Side-chain swaps in a nanobody designed against NADH-quinone reductase subunit B

The target is Na(+)-translocating NADH-quinone reductase subunit B from Shewanella, possibly a single domain of it.

Target sequence: MTQQELIERFDAQTLAPTIINTADATHYLVGGEDELGNFYQLTAPNKRPLLYFSLDQAKTQLKQMGLTHAHFELCSAYDEMIGIEPQIADKSSIEIRF

Starting nanobody, numbered sequentially along the chain: QVQLVESGGGSVQAGGSLRLSCAASGSTSSIKAMGWFRQAPGKEREGVAALRTRSGRTYYADSVKGRFTVSLDNAKNTVYLQMNSLKPEDTALYYCAATTRFPSLYLDVETYAYWGQGTQVTVSA

Co-folded model of the target and the binder:
Amino acid sequence: MTQQELIERFDAQTLAPTIINTADATHYLVGGEDELGNFYQLTAPNKRPLLYFSLDQAKTQLKQMGLTHAHFELCSAYDEMIGIEPQIADKSSIEIRF
Amino acid sequence: QVQLVESGGGSVQAGGSLRLSCAASGSTSSIKAMGWFRQAPGKEREGVAALRTRSGRTYYADSVKGRFTVSLDNAKNTVYLQMNSLKPEDTALYYCAATTRFPSLYLDVETYAYWGQGTQVTVSA
Repeated sequence: MTQQELIERFDAQTLAPTIINTADATHYLVGGEDELGNFYQLTAPNKRPLLYFSLDQAKTQLKQMGLTHAHFELCSAYDEMIGIEPQIADKSSIEIRF
Repeated sequence: QVQLVESGGGSVQAGGSLRLSCAASGSTSSIKAMGWFRQAPGKEREGVAALRTRSGRTYYADSVKGRFTVSLDNAKNTVYLQMNSLKPEDTALYYCAATTRFPSLYLDVETYAYWGQGTQVTVSA
């Protein structure tokens, strides 16, 4: 999903701003999560995945998009794949402000 | 319209457990999130725990992580708060809350449009 598409969905309140740290903790994904738990990753205009190598880099991206908060999630080894599958109801998230 | 009714409050000694229930009625299929808030005397109401009703994703205040568990019974439209290892600092009036809009912040009072009347929890030393 492009930056503009994500901004529109955040404004429409159909996605929540979300940062995911991968299970190996090597990088972060930036995007939005819908009410069903589907994740829509921010991509470059050529649809290349955008990877971030610190929480500060991921926060900075969302801040440049006009956001002041996000949900932070840890990906389990089971959830390492891009496009996280709908999961069981016991996943928890951390609210962060910036 | 959504109506919320809390139950399960009471008095317990420190280290004890309580389970709060919040039954939702009315337009319950439109609820996007439910949460528990608390207000101690002389303090502002604060978020304790919340969940998204469709995905089941949960949120906890730092002060209750590992001790409290929020859960939902979809068949009964009832949210629960299991409170373990209770401390005197947990003494407060506990409120159930709900929203029909998809929120971006789950532990903020301003996120929720519907509120119960509250149930008292008292933890003695």

Binding was never measured, and every structure and outcome described here is a computed prediction.

Design 1. With alanine in place of the binder's Ser55, we would expect weaker binding than for the baseline, which at this point is the starting nanobody. Ser55 lies in CDR2 and forms a main-chain hydrogen bond with the main chain of target Glu35. The variant cannot be placed reliably on the target. Alanine keeps the same backbone atoms, so that contact alone does not explain the loss, although the serine hydroxyl may help shape the loop.

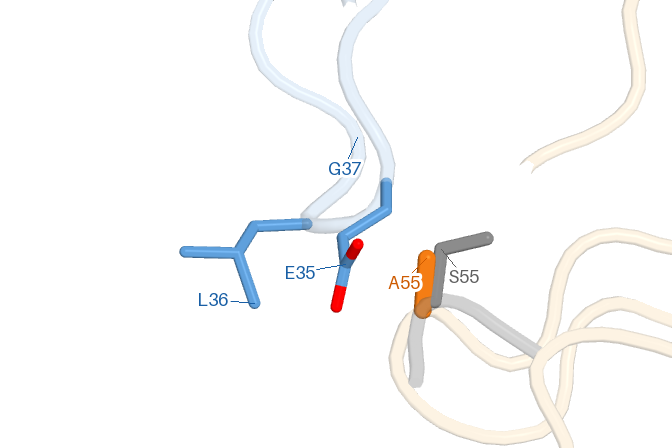
Alanine in place of Ser55 near target Glu35, Leu36 and Gly37, with the old side chain in gray, the new one in orange and target residues in blue. These views use one predicted model apiece and draw its polar contacts as dashes; a bond that most other predictions lack is treated as absent in the text.

Design 2. For leucine in place of Asp108, in CDR3, predicted binding is lower. The aspartate forms a salt bridge with target Arg97, while also lying near the like charge of target Glu95. Leucine removes both the attraction and the repulsion, and no dependable complex emerges. The salt bridge appears to be worth more than the repulsion costs.

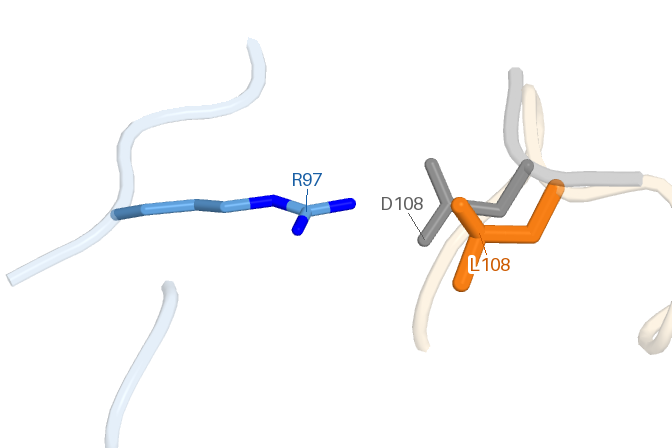
Leucine in place of Asp108, beside target Arg97.

Design 3. The variant with lysine in place of Arg52 (CDR2) and phenylalanine in place of Leu107 (CDR3) underperforms the baseline in predicted binding. In the baseline, Arg52 forms a salt bridge with target Glu33, and the backbone of Leu107 hydrogen-bonds to target Glu95. The variant's position on the target is uncertain. Lysine keeps the charge but lacks arginine's broad hydrogen-bonding group, and phenylalanine adds bulk, so either swap could be responsible.

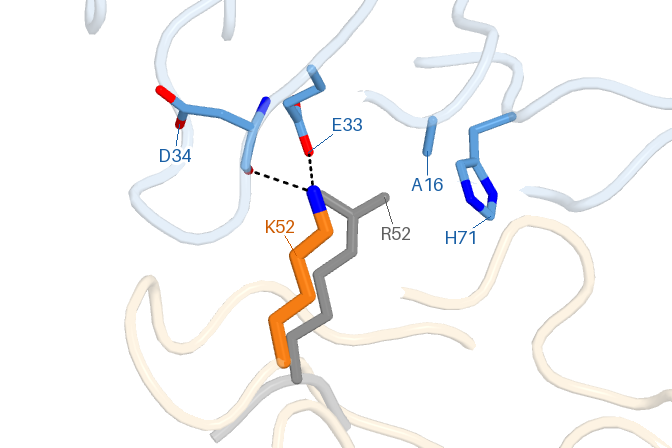
Lysine in place of Arg52, with target Ala16, Glu33, Asp34 and His71.

Design 4. If aspartate is put in place of Ser55 and phenylalanine in place of Leu107, binding is likely to be poorer. Both original residues touch the target through their backbones, at Glu35 and Glu95 respectively, and the variant yields no trustworthy arrangement. Aspartate would bring a negative charge close to the target's acidic Glu35, but design 1 suggests that simply losing the serine is costly. The phenylalanine's share cannot be separated out.

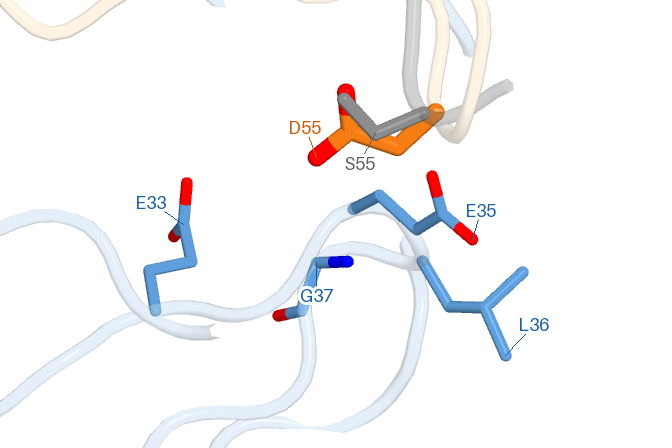
Aspartate in place of Ser55, overlaid on the baseline pose near target Glu33, Glu35, Leu36 and Gly37.

Design 5. The binder bearing histidine in place of Gly56 is predicted to hold the target about as well as the baseline. This CDR2 glycine only grazes target Ala89 and Lys91, and histidine makes similarly slight contact with Lys91 alone. The neighboring binder residue Arg57 gains a hydrogen bond to the backbone of target Asp90, with no evident benefit. The position seems peripheral, and the swap is not kept.

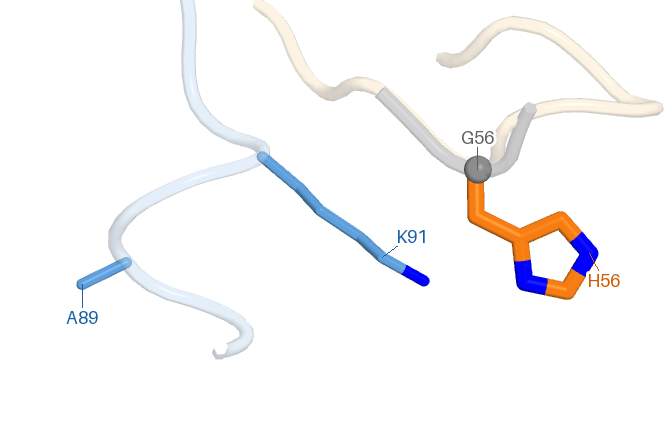
Histidine in place of Gly56, with target Ala89 and Lys91.

Design 6. Glutamate in place of Asp108 is classed by the prediction as affinity-preserving. The longer side chain retains the salt bridge with target Arg97 and is no longer close to the charge of target Glu95. Taken with design 2, this suggests that the position needs a negative charge and tolerates either length. The baseline keeps its aspartate.

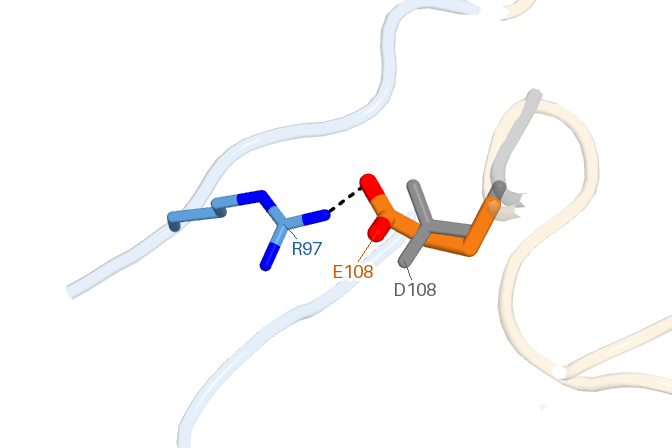
Glutamate in place of Asp108, beside target Arg97.

Design 7. For the variant with tyrosine in place of Arg57, we would expect weaker binding than the baseline's. This CDR2 arginine lies against target Glu33, Glu73, Lys91 and Ser93 and forms salt bridges with both glutamates, despite the nearby positive charge of Lys91. With tyrosine, the binding mode is unresolved. A neutral ring could offer packing, but it probably cannot replace a cation between acidic side chains.

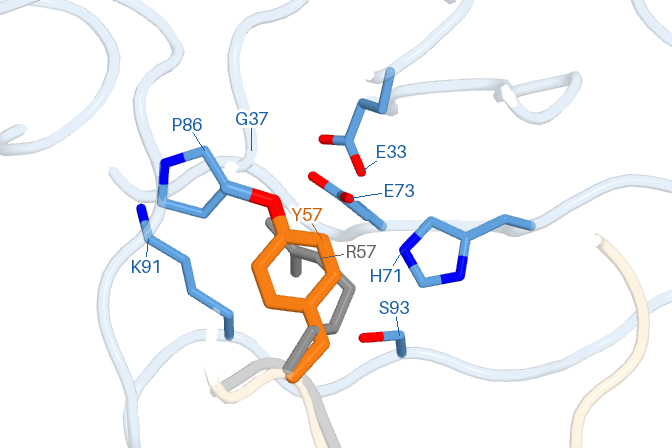
Tyrosine in place of Arg57, among target residues including Glu33, Glu73, Lys91 and Ser93.

Design 8. For phenylalanine in place of Ser104, in CDR3, computed binding is lower. The serine rests against target His69 and hydrogen-bonds to it, while its backbone bonds to target His71. The variant has no well-defined placement. Phenylalanine cannot make the side-chain hydrogen bond, and its ring is probably too large for this snug, polar site.

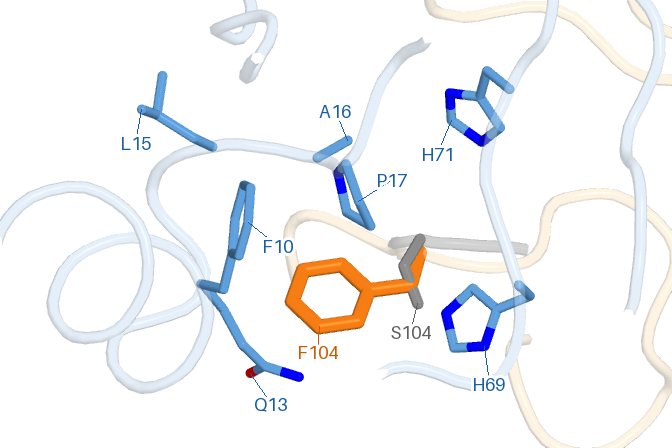
Phenylalanine in place of Ser104, among target residues including Ala16, Pro17, His69 and His71.

Design 9. The variant with glutamine in place of Tyr106 parallels the baseline in predicted binding. The CDR3 tyrosine leans on target His71, whereas glutamine hydrogen-bonds to it, and both keep a backbone hydrogen bond to target Glu95. Trading packing for a polar contact appears to be an even exchange, so the ring is dispensable here. The swap is not carried forward.

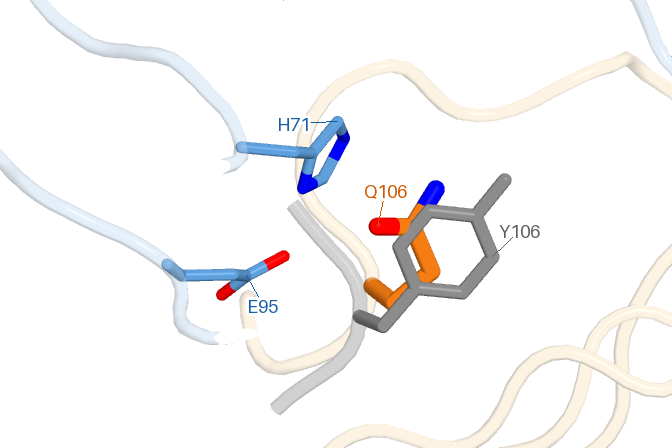
Glutamine in place of Tyr106, with target His71 and Glu95.

Design 10. If glutamine is put in place of Tyr59, in CDR2, binding is likely to be better. The tyrosine hydrogen-bonds to target His71 and lies against His71, Ser93 and Glu95. Glutamine keeps the hydrogen bond and the contact with Glu95. Elsewhere, new hydrogen bonds join the binder's Ser55 backbone to target Lys91, its Arg57 to the Lys91 backbone, and its Thr58 backbone to target Ser93, while the Tyr106 backbone loses its bond to target Glu95. A slimmer side chain may let CDR2 settle more closely against the target loop. This design becomes the baseline.

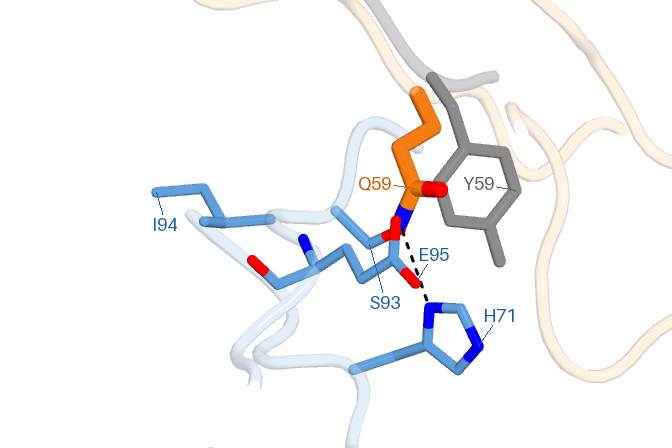
Glutamine in place of Tyr59, with target His71, Ser93, Ile94 and Glu95.

Design 11. The binder bearing phenylalanine in place of Thr58 and threonine in place of Phe102 is predicted to hold the target far worse than the baseline. Thr58, in CDR2, pairs its main chain with those of target Lys91 and Ser93. Phe102, in CDR3, spreads across target Thr14, Leu15, Ala16, Asp34 and Glu35. No credible complex is obtained. Threonine is probably too small to cover that surface, and a ring at position 58 could disturb the backbone pairing, but the effects cannot be told apart.

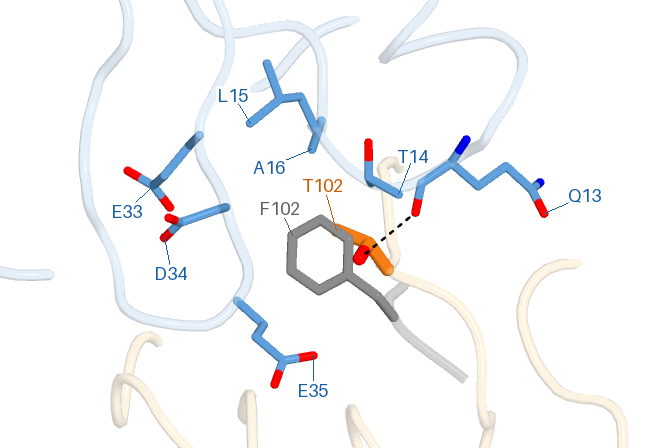
Threonine in place of Phe102, with target Gln13 to Ala16 and Glu33 to Glu35.

Design 12. The combination of aspartate in place of Ser104 and threonine in place of Tyr106 is classed by the prediction as affinity-enhancing. Aspartate keeps the serine's hydrogen bonds to target His69 and His71 and its packing against His69, though not its contact with target Ala16. Unlike the phenylalanine of design 8, it is compact and polar. Threonine gives up the tyrosine's contact with His71 and bonds to target Glu95 through both backbone and side chain. The binder's Arg52 gains a hydrogen bond to His71 and its Gln59 now rests against that histidine, while the Arg57 and Thr58 bonds gained in design 10 disappear. Neither swap can be credited alone, and both enter the baseline.

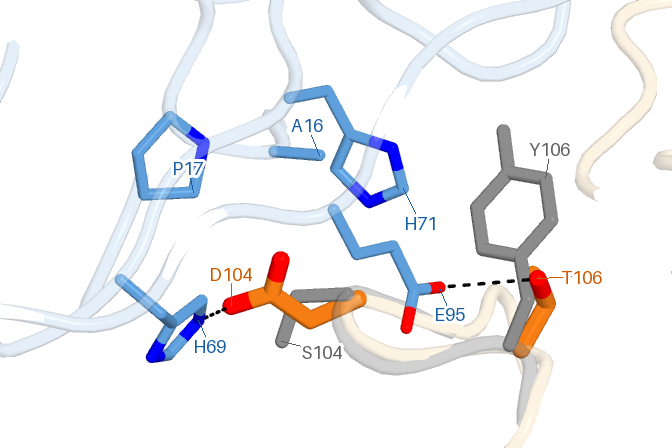
Aspartate in place of Ser104 and threonine in place of Tyr106, with target Ala16, Pro17, His69, His71 and Glu95.

Design 13. With glutamate in place of Arg52, we would expect much weaker binding than the baseline's. The arginine now links target Glu33, through a salt bridge, with target His71, through a hydrogen bond. The variant cannot be positioned with any certainty. Reversing the charge would set one carboxylate against another at Glu33, a likely cause of the drop.

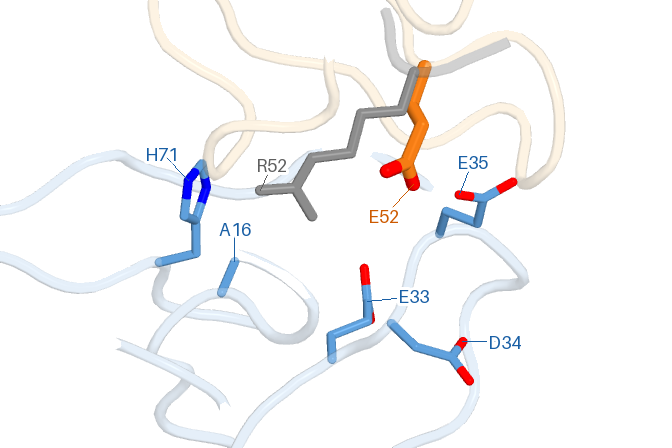
Glutamate in place of Arg52, overlaid on the baseline pose near target residues including Glu33, Glu35 and His71.

Design 14. For alanine in place of Gly56, predicted binding is steady. Like glycine, alanine only brushes target Lys91. The binder's Arg101 picks up a hydrogen bond to target Gln13, and its Arg57 no longer packs against target Glu73. As in design 5, a side chain is accommodated here without apparent gain, and glycine stays.

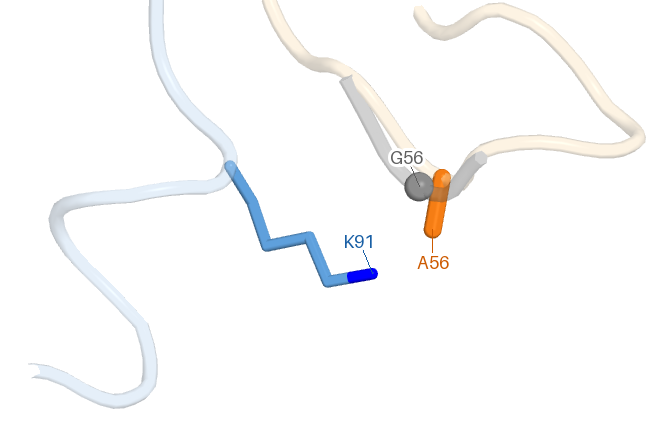
Alanine in place of Gly56, beside target Lys91.

Design 15. The variant with serine in place of Arg52 and threonine in place of Arg54 falls far short of the baseline in predicted binding. Besides the contacts of Arg52 with target Glu33 and His71, the baseline has Arg54, also in CDR2, lying against target Glu35 and Leu36 and forming a salt bridge with Glu35. The variant finds no convincing fit. Short, neutral side chains presumably cannot stand in for arginines on this acidic patch, although the cost of losing Arg54 alone is unknown.

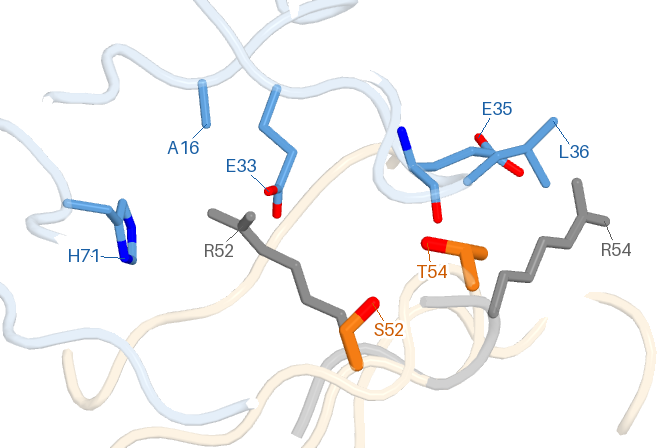
Serine in place of Arg52 and threonine in place of Arg54, overlaid on the baseline pose with target Ala16, Glu33, Glu35, Leu36 and His71.

Design 16. If tryptophan is put in place of Gly56, binding is likely to be far poorer. The glycine's slight contact with target Lys91 offers little to lose, yet the variant's placement is unreliable. Since alanine and histidine are tolerated, a need for glycine is an unlikely explanation. More plausibly, the large indole crowds the target loop around Lys91 or distorts CDR2.

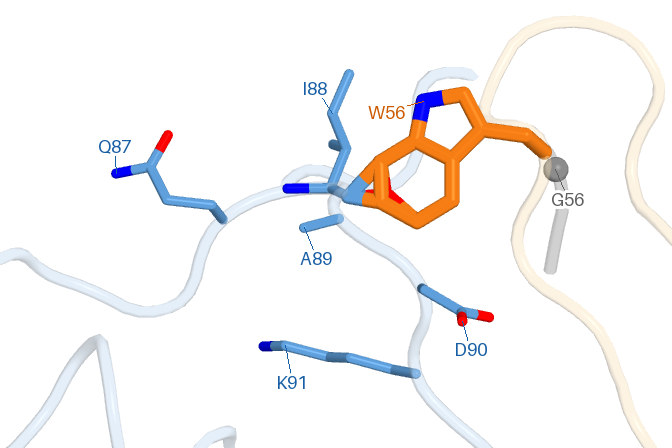
Tryptophan in place of Gly56, alongside target Gln87 to Lys91.

Design 17. The binder bearing glutamate in place of Gln59 is predicted to hold the target better than the baseline. In the baseline, glutamine lies against target His71 and Glu95 and hydrogen-bonds to target Ser93. Glutamate hydrogen-bonds to both His71 and Ser93, packs against Ser93 and no longer rests on Glu95. In CDR3, Phe102 extends its contact to target Gln13, and Asp104 touches target Ala16 and adds a hydrogen bond to His71, while Thr106 loses its bonds to Glu95. A carboxylate is a good acceptor for histidine and serine donors, which may explain the gain. The swap is kept.

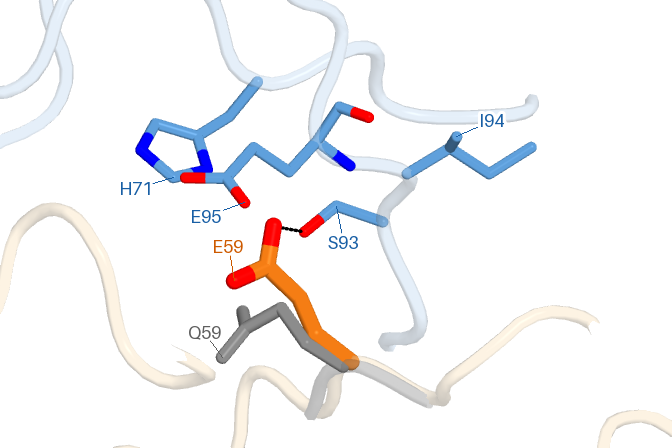
Glutamate in place of Gln59, with target His71, Ser93, Ile94 and Glu95.

Design 17 is the best overall, carrying glutamate in place of Tyr59, aspartate in place of Ser104 and threonine in place of Tyr106. Its interface is modelled with confidence, and its predicted binding is far better than that of the starting nanobody.

Final sequence: QVQLVESGGGSVQAGGSLRLSCAASGSTSSIKAMGWFRQAPGKEREGVAALRTRSGRTEYADSVKGRFTVSLDNAKNTVYLQMNSLKPEDTALYYCAATTRFPDLTLDVETYAYWGQGTQVTVSA

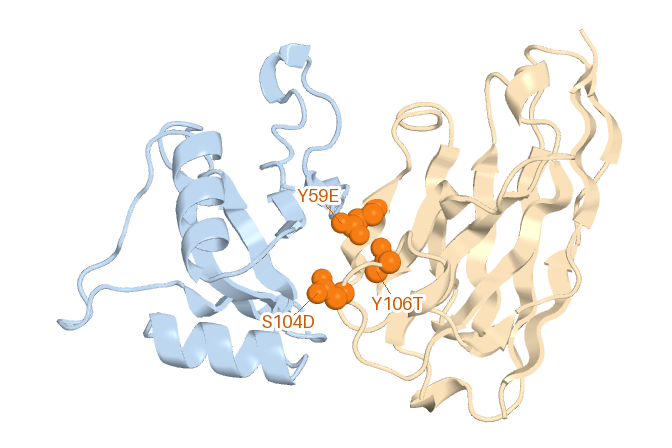
The final complex, with the target in pale blue, the binder in pale orange and the side chains that differ from the start as orange spheres.

Against this target, the predictions favor charge matched to each patch of the surface. The binder's Arg52 and Arg57 meet target Glu33, with Arg57 also reaching Glu73, and binder Lys32 and Arg54 pair with target Glu35. An acidic residue at binder position 108 suits target Arg97. Around target His69 and His71, modest-sized hydrogen-bond acceptors are preferred: glutamate at binder position 59 and, on the evidence of a paired swap, aspartate at 104. Binder Ser55 and Thr58 supply main-chain pairing and Phe102 supplies broad packing, though the last two were only changed together. Binder position 106 is more permissive, as is position 56 up to the size of histidine. The predictions disfavor removing or reversing the paired charges, replacing Ser55, and introducing tryptophan at position 56 or phenylalanine at 104.